# Nanobody design against a Bacteroidota histidine kinase

## The starting design and how it sits

The starting design is a 120-residue nanobody (VHH) that sits against loops and adjoining helices of a Bacteroidota histidine kinase. The target sequence may represent just one domain of that protein.

Target: MNEKPNLDYIQKISGGDQAFEEKLLAVIRKEIVVEIDEYQENMKELLLDKASENIHKLKHKISILGLEKGYKIAVEFEEELKRGDFCHKEQFDEILKNILTFINES

Starting binder: EVQLAESGGGLVEPGGSLRLSCAASGRISSFSSMGWGRQAPGKQRELVATINSGGTAYYVDSVKGRFTISRDNAKNTVYLQMNSLKPEDTAVYYCNARRLLDDGSSDESWGQGTQVTVSS

Computed backbone of the complex, before any changes:
């Protein structure tokens, strides 16, 4: 995956208001860490319907962080998981790892 | 209600092999996936392997290259061939089946489990 998380969308909707941007990023950072942890726990326990719900929420944050290809992967994986298919699991997990790295560096 | 029955568990030495079978009461061709989970004493049940209706398999990293899942629709059975067994593979192994319903929801069934013990 060559696509990288970025703040382009967040900066656009913040309109140059740095304080607003920092608040929005802090909320996203806090929520996405919790949502990733829940996804990982549900996947470990084979609670695939709950994991699919986790992906549903995560895909919107993936999109907000500028990951257009990542969003498409998340959409496909969400539906696959309802069937018990894991075709995109490795790609999705890599997206989450890249996001965690990004939010820890910024 | 679909019933799943596992068999083939037992005691085996490290490096040994076992083949688990899961027989279903309904046609397995109607399921979007079938698979295996396992639960060691004092631990949460974990995913081992799945196989979809098209025959594509998925394995967790800890068993890749050692375990092979397959399905035989004519015999209504899913198999787990377990090679190069390690003590950490000791667990109760549960068969799992998942089906999508017409309303987009899913239906999931678990078997009663079969004990696999890897011990010298």
């Amino acid at each position: 995956m060559n696509e990288k998380p970025n703040l382009d969308y967040i900066q656009k909707i913040s309109g140059g208001d740095q304080a607003f941007e920092e608040k929005l990023l802090a909320v996203i950072r806090k929520e996405i860490v919790v949502e990733i942890d829940e996804y990982q726990e549900n996947m470990k326990e084979l609670l695939l319907d709950k994991a699919s719900e986790n992906i549903h929420k995560l895909k919107h944050k993936i999109s907000i962080l500028g990951l257009e290809k990542g969003y498409k992967i998340a959409v496909e994986f969400e539906e696959e998981l309802k069937r018990g298919d894991f075709c995109h699991k490795e790609q999705f997990d890599e997206i989450l790892k890249n996001i965690l790295t990004f939010i820890n560096e910024s | 209600e679909v019933q799943l029955a596992e068999s083939g568990g037992g005691l085996v030495e490290p490096g040994g092999s076992l083949r688990l079978s899961c027989a279903a009461s309904g046609r397995i061709s109607s399921f979007s996936s079938m698979g295996w989970g396992r639960q060691a004493p004092g631990k949460q049940r974990e995913l081992v392997a799945t196989i979809n209706s098209g025959g594509t398999a998925y394995y967790v990293d800890s068993v890749k290259g050692r375990f092979t899942i397959s399905r035989d629709n004519a015999k209504n059975t899913v198999y787990l061939q377990m090679n190069s067994l390690k003590p950490e593979d000791t667990a109760v192994y549960y068969c799992n089946a998942r089906r999508l319903l017409d309303d987009g929801s899913s239906d999931e069934s678990w078997g009663q489990g079969t004990q696999v013990t890897v011990s010298s």

All structures and binding outcomes here are computed, and none has been measured. Numbering runs sequentially along each chain and follows no antibody scheme.

The binder's three variable loops, the CDRs, gather around target residues 82 to 86. In CDR1, Ser32 and Ser33 hydrogen-bond to the backbone of target Arg83. In CDR2, Asn52 hydrogen-bonds to target Asp85, while Thr50 and Tyr58 lie against target Phe86. In CDR3, Arg98 forms a salt bridge with target Asp49 and a hydrogen bond to the backbone of target Lys82. The binder's framework also takes part, with Leu47 and Trp110 touching target Leu46.

Each variant is made from, and compared with, the best design so far, called the reference. All changes are in the binder.

## Tyr58Thr/Leu100Trp

With Tyr58Thr/Leu100Trp, the modelled interaction gets much weaker, and no reliable pose emerges. In the reference, Tyr58 rests on target Phe86 and Lys89, and Leu100 on target Lys82 and Arg83. Threonine may be too short for the first site, or tryptophan too bulky for the second.

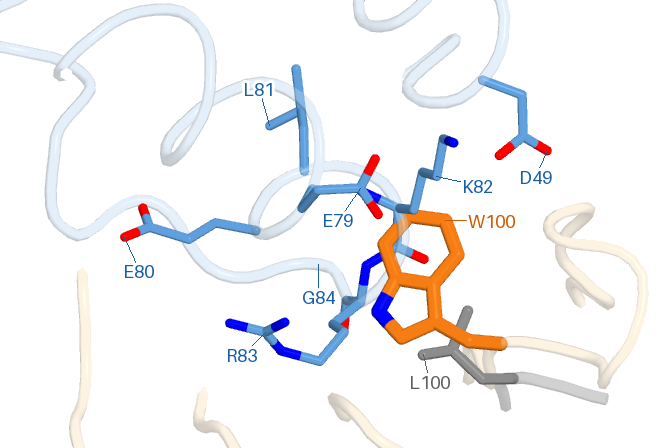
Leu100Trp on the earlier pose near target Lys82 and Arg83, with the old side chain gray, the new one orange and target residues blue. Only one of the repeated predictions is pictured each time, with dashes for its possible hydrogen bonds; the description keeps to bonds found in a majority of the models.

## Ser33Ala/Arg98Lys

Ser33Ala/Arg98Lys greatly weakens the modelled interaction and leaves the binder's placement uncertain. Alanine removes a hydroxyl beside target Arg83 and Gly84. Lysine keeps the positive charge, but without arginine's branched tip it may be unable to engage target Asp49 and the Lys82 backbone together.

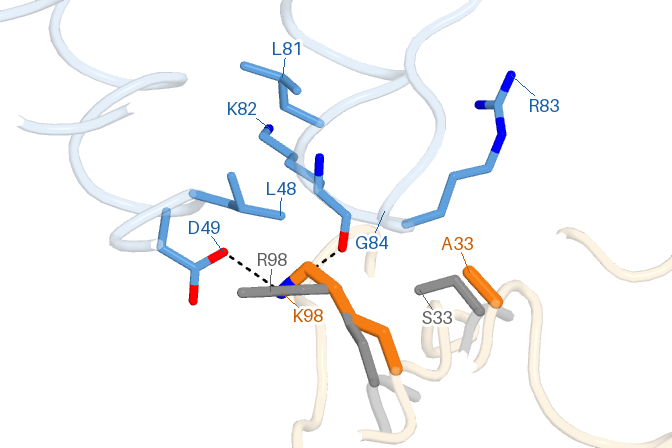
Ser33Ala/Arg98Lys beside target Asp49, Lys82, Arg83 and Gly84.

## Asn52Lys/Tyr58Val

The predicted interaction is far weaker for Asn52Lys/Tyr58Val. No dependable pose shows the new contacts. Lysine could attract target Asp85, yet may be too long to replace asparagine's hydrogen bond, while valine offers target Phe86 less surface than tyrosine does.

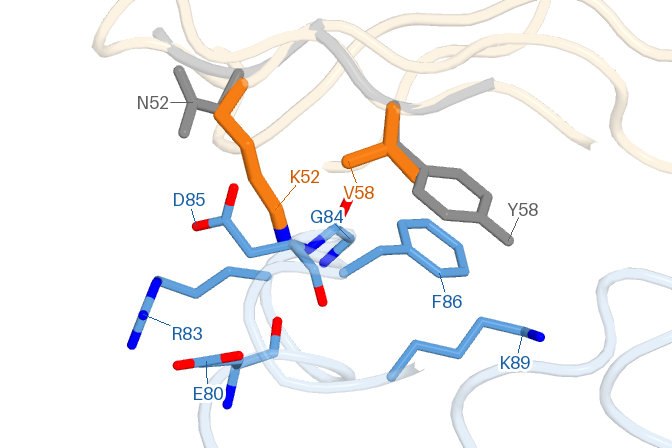
Asn52Lys/Tyr58Val on the earlier pose, near target Asp85, Phe86 and Lys89.

## Tyr58Glu/Arg98Asn

Tyr58Glu/Arg98Asn makes the modelled interaction much weaker, with no settled pose. Short, neutral asparagine cannot keep the salt bridge to target Asp49. Glutamate might pair with target Lys89, but it would also bring a charge against the nonpolar ring of target Phe86.

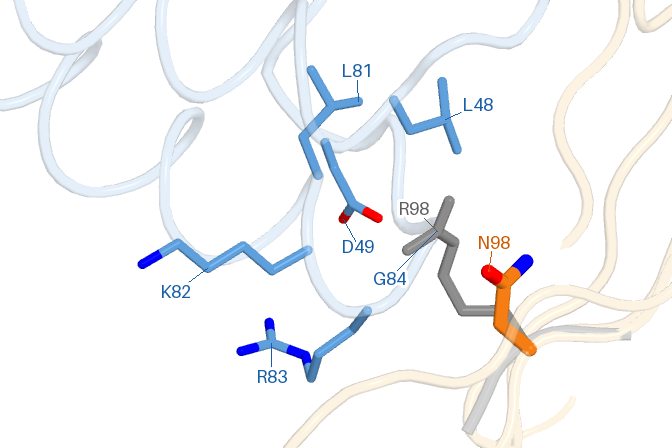
Arg98Asn on the earlier pose, near target Asp49, Lys82 and Arg83.

## Ser33Glu/Tyr58Lys

After Ser33Glu/Tyr58Lys, the computed interaction weakens sharply and the binder cannot be placed reliably. Glutamate may crowd the target backbone at Arg83 and Gly84, where the small serine fits. Lysine may be repelled by target Lys89. The starting design remains the reference.

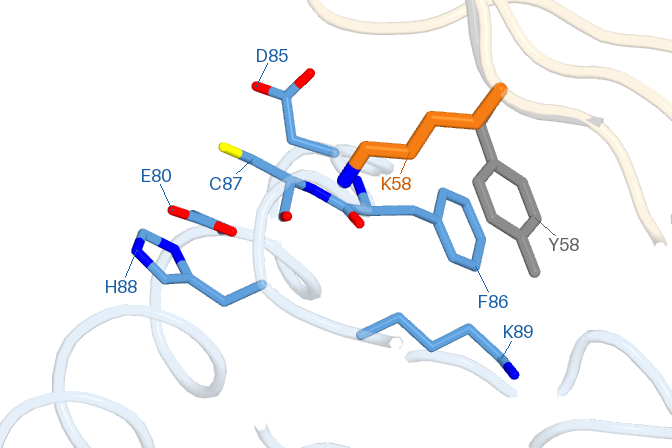
Tyr58Lys on the earlier pose, near target Phe86 and Lys89.

## Tyr58Leu/Leu100Ile

With Tyr58Leu/Leu100Ile, the modelled interaction gets stronger, and this variant becomes the reference. Leu58 keeps the contacts with target Phe86 and Lys89 and adds target Leu46. Ile100 stays on target Arg83 but leaves Lys82.

The pose shifts as well. Binder Ser33 moves its hydrogen bond to the backbone of target Gly84. Binder Asn52 and Thr56 now touch target Phe86 as binder Leu47 leaves it, and binder Gln44 stops packing against target Glu45. Leucine plausibly suits the hydrophobic patch formed by target Leu46 and Phe86, though the gain belongs to the pair of changes.

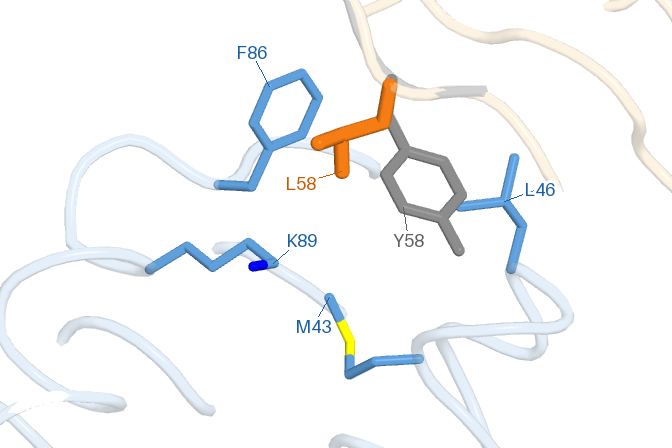
Tyr58Leu near target Leu46, Phe86 and Lys89, with the old binder laid onto the new pose.

## Thr50Ile/Leu58Val

Thr50Ile/Leu58Val gives a far weaker modelled interaction and no trustworthy pose. Both original residues touch target Phe86, and both replacements are hydrophobic, so shape probably matters here. Isoleucine may crowd the ring, or valine may fall short of target Leu46.

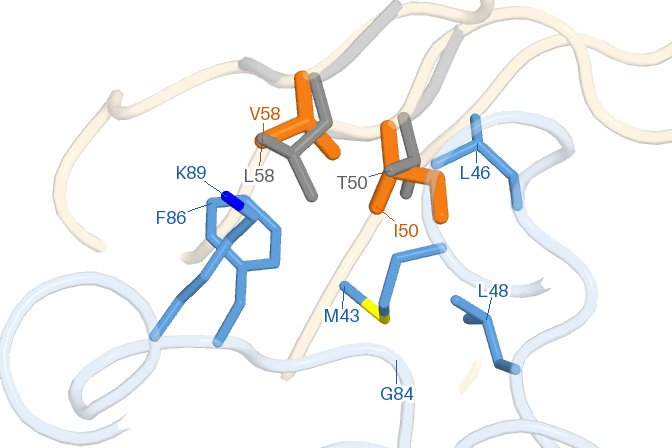
Thr50Ile/Leu58Val beside target Leu46, Phe86 and Lys89.

## Arg98Trp/Ile100Gln

The computed interaction gets much weaker with Arg98Trp/Ile100Gln, and the pose is unresolved. Tryptophan has no charge to offer target Asp49. Glutamine puts a polar amide where isoleucine lies against target Arg83. Either could account for the loss.

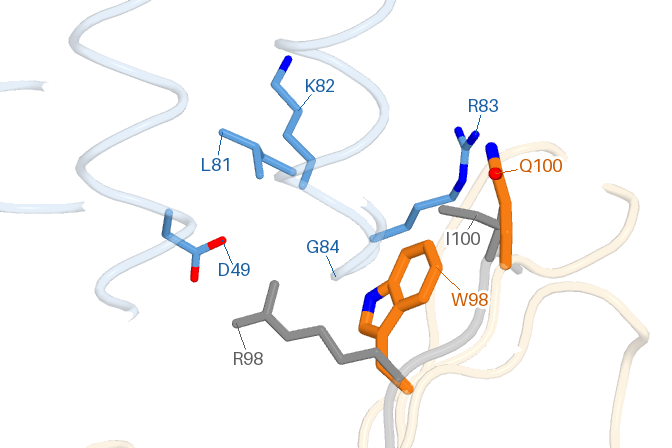
Arg98Trp/Ile100Gln on the earlier pose, near target Asp49, Lys82 and Arg83.

## Leu58Ser/Ile100Leu/Ser105Thr

Leu58Ser/Ile100Leu/Ser105Thr weakens the predicted interaction greatly, leaving no reliable placement. Position 100 returns to its starting residue, and Ser105 has no lasting target contact to lose. The likeliest cause, though not isolated, is that small, polar serine cannot cover target Leu46 and Phe86.

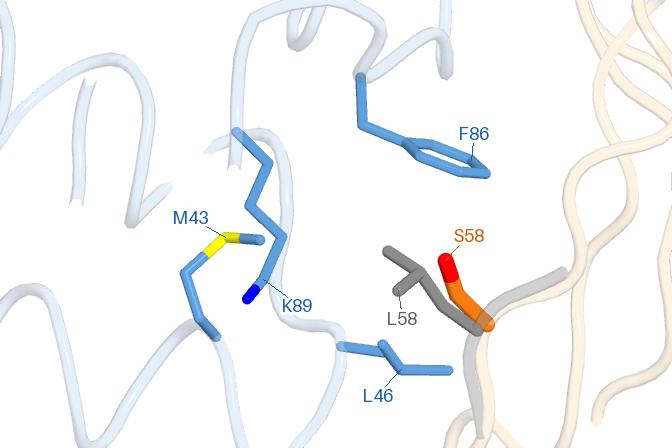
Leu58Ser on the earlier pose, near target Leu46, Phe86 and Lys89.

## Ser32Val/Thr56Ser

Ser32Val/Thr56Ser strengthens the modelled interaction, and both changes are carried forward. Val32 gives up serine's hydrogen bond to the target Arg83 backbone, but lies against both Arg83 and Asp85. Ser56 only grazes target Phe86, which threonine touches more fully. Broader packing at position 32 may outweigh these losses.

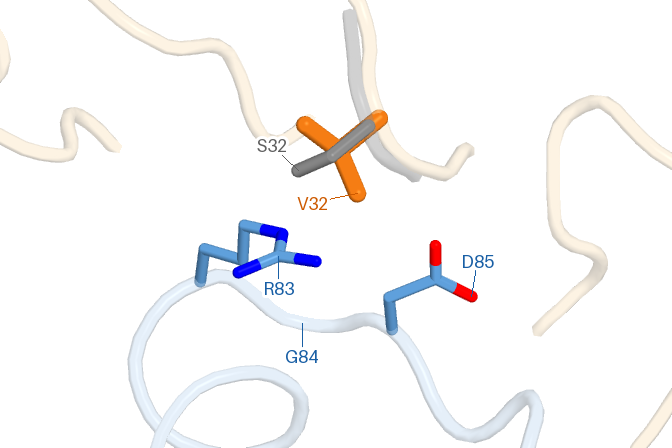
Ser32Val beside target Arg83, Gly84 and Asp85.

## Ser30Arg/Asp107Glu

Ser30Arg/Asp107Glu leaves the modelled interaction essentially unchanged, so the reference stays. Neither position makes a lasting target contact before or after, which fits the lack of effect.

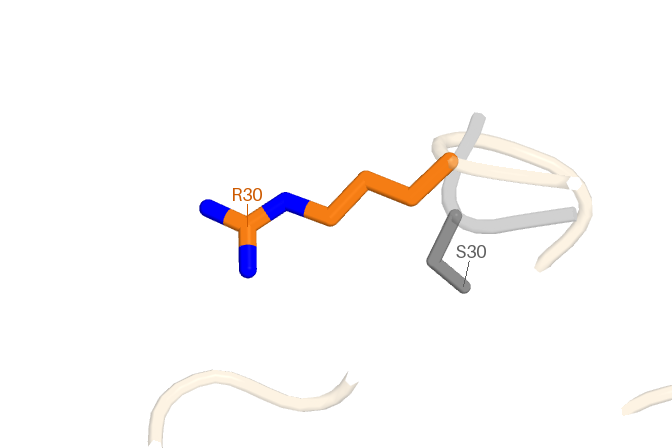
Ser30Arg, with no target residue near enough to draw.

## Ser33Ala/Ser56Val/Ile100Leu

The modelled interaction gets weaker with Ser33Ala/Ser56Val/Ile100Leu. Ala33 loses the hydrogen bond to the target Gly84 backbone, and Leu100 only brushes target Arg83. Val56 makes fuller contact with target Phe86, but apparently does not compensate.

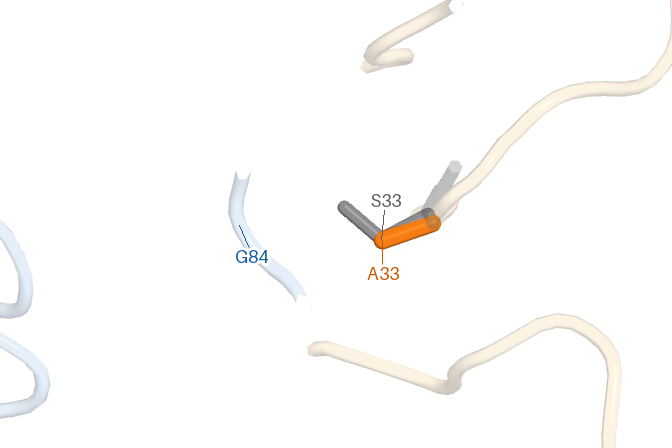
Ser33Ala beside target Gly84.

## Thr50Ile/Leu58Arg

For Thr50Ile/Leu58Arg, the predicted interaction is much weaker. Both positions still touch target Phe86, but Arg58 loses target Leu46 and brings its positive charge close to target Lys89. Binder Ser33 now rests on target Gly84 without its hydrogen bond, while binder Ser106 gains one to the target Lys82 backbone. Repulsion and lost hydrophobic contact are plausible causes.

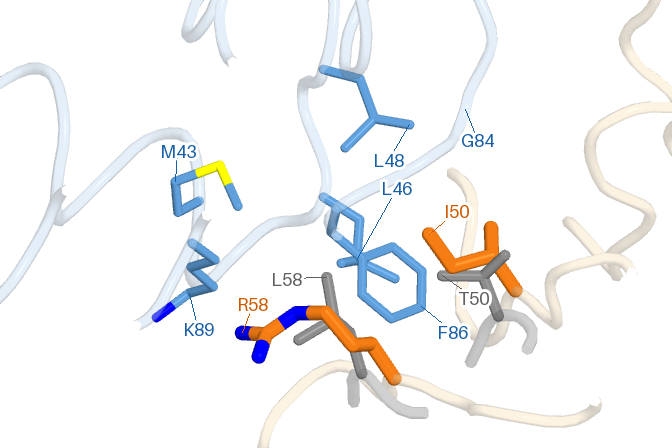
Thr50Ile/Leu58Arg beside target Leu46, Phe86 and Lys89.

## Leu58Val/Ser106Asn

Leu58Val/Ser106Asn sharply weakens the computed interaction, and no dependable pose results. Valine may again lack leucine's reach across target Leu46 and Phe86. The larger asparagine could also fit poorly where Ser106 meets target Arg83.

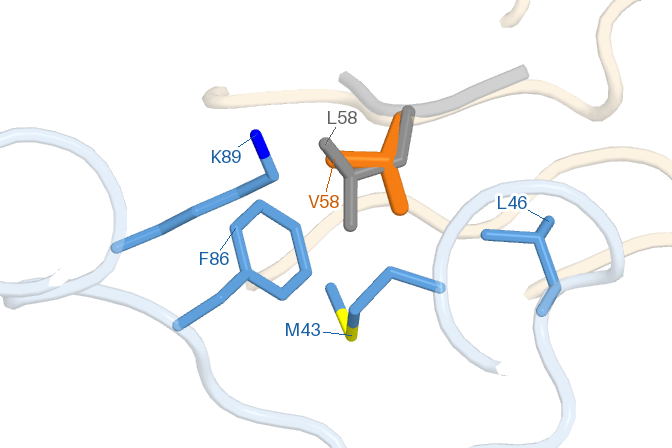
Leu58Val beside target Leu46, Phe86 and Lys89.

## Ser56Asp/Ala57Leu

With Ser56Asp/Ala57Leu, the modelled interaction stays about level, and neither change is kept. Asp56 rests more fully on target Phe86, while Leu57, like alanine, hardly reaches it. A backbone hydrogen bond also appears between binder Asp61 and target Lys44. Added contacts do not always bring a predicted gain.

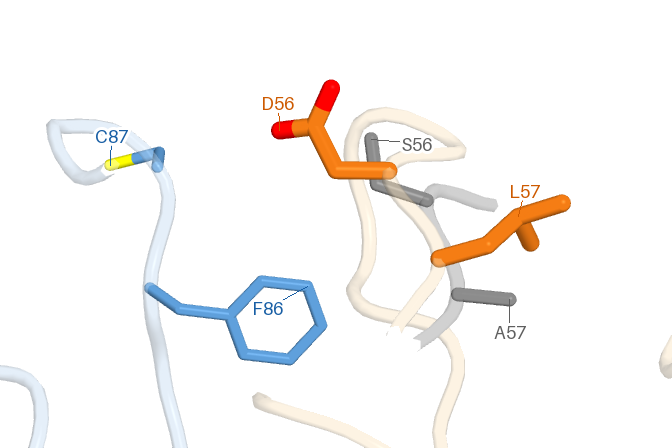
Ser56Asp/Ala57Leu beside target Phe86 and Cys87.

## Ile28Val/Ser30Arg/Arg99Ala

Ile28Val/Ser30Arg/Arg99Ala makes the modelled interaction stronger and becomes the reference. The contacts do not explain this well. Positions 28 and 99 have no lasting target contact before or after, and Arg30 approaches the like charge of target Arg83. Binder Arg98 gains contact with target Gly84, perhaps because its loop settles differently.

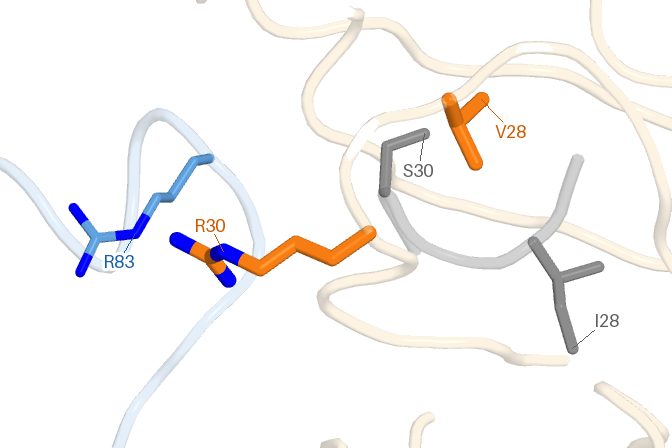
Ile28Val/Ser30Arg, with target Arg83.

## Val32Ser/Glu108Lys

The predicted interaction gets far weaker with Val32Ser/Glu108Lys. Ser32 regains its hydrogen bond to the target Arg83 backbone but loses contact with Asp85. Lys108 forms a salt bridge with target Asp49, where glutamate has no lasting contact. Valine's packing may be worth more than these polar bonds, or Lys108 may compete with binder Arg98.

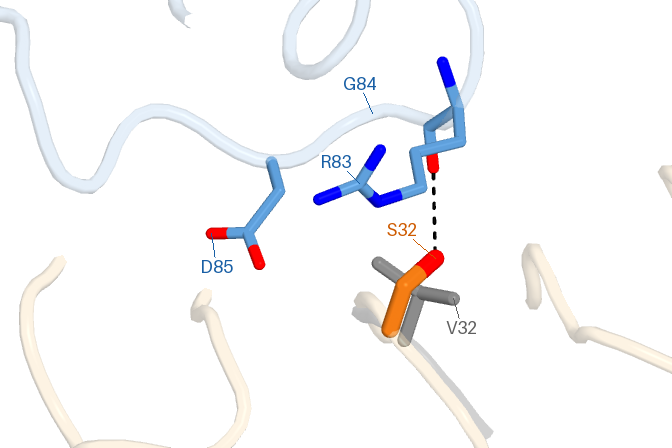
Val32Ser beside target Arg83, Gly84 and Asp85.

## Val32Gly/Tyr59Ser

Val32Gly/Tyr59Ser greatly weakens the modelled interaction. Glycine loses the packing against target Arg83 and Asp85, and binder Arg30 no longer sits near target Arg83. Position 59 stays peripheral, skimming target Leu46 and now Lys44. The missing valine is a likely cause, though the tyrosine may also support the binder's own structure.

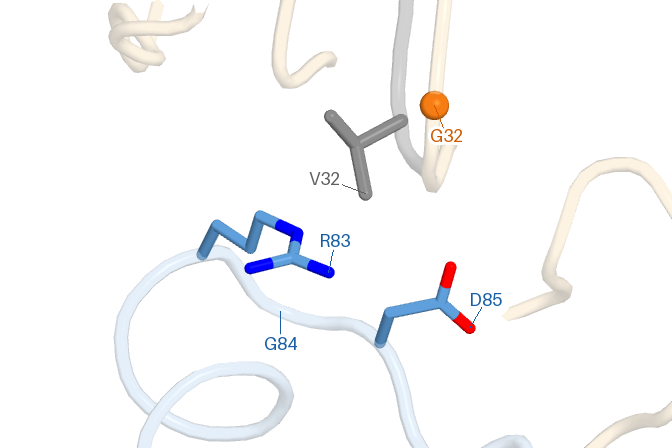
Val32Gly with target Arg83, Gly84 and Asp85.

## Ser33Thr/Leu58Asn

After Ser33Thr/Leu58Asn, the computed interaction is much weaker and the pose uncertain. Asparagine is close to leucine in size, but its amide probably suits target Leu46 and Phe86 poorly. Threonine's extra methyl could also disturb the hydrogen bond to target Gly84.

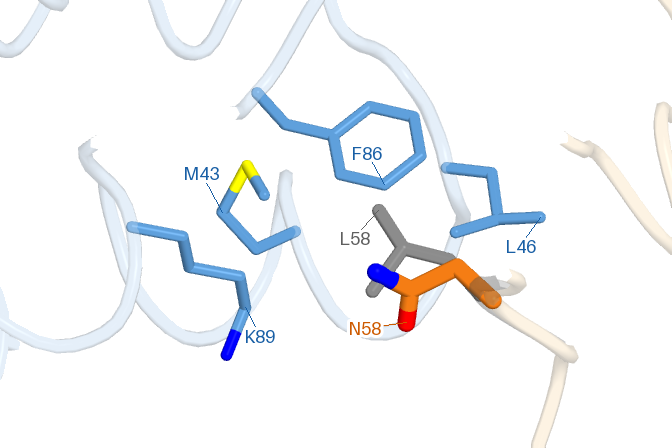
Leu58Asn on the earlier pose, near target Leu46, Phe86 and Lys89.

## The final design

The best design carries Ile28Val/Ser30Arg/Ser32Val/Thr56Ser/Tyr58Leu/Arg99Ala/Leu100Ile. Its modelled interaction is far stronger than that of the starting design, and its interface is predicted with confidence.

Final binder: EVQLAESGGGLVEPGGSLRLSCAASGRVSRFVSMGWGRQAPGKQRELVATINSGGSALYVDSVKGRFTISRDNAKNTVYLQMNSLKPEDTAVYYCNARAILDDGSSDESWGQGTQVTVSS

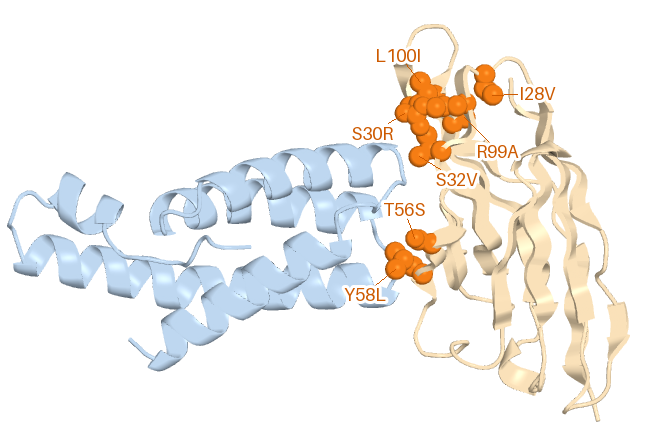
The whole final complex, with the target pale blue, the binder pale orange and side chains that differ from the start as orange spheres.

## What this target wants from a binder

The predictions favor well-fitted hydrophobic cover for target Leu46 and Phe86. Leucine at binder position 58 spans both, supported by binder Leu47, Thr50 and Val60. Along target residues 82 to 85, they favor compact nonpolar side chains at binder Val32 and Ile100, together with small hydrogen-bonding ones at Ser33 and Asn52. They also favor keeping binder Arg98, which links target Asp49 to the Lys82 backbone.

The choices to avoid, by the same predictions, are short, polar or charged residues at binder position 58, serine or glycine at 32, isoleucine at 50, and replacements for Ser33 or Arg98, even conservative ones. Every variant combines changes, so each preference is an inference from the overall pattern.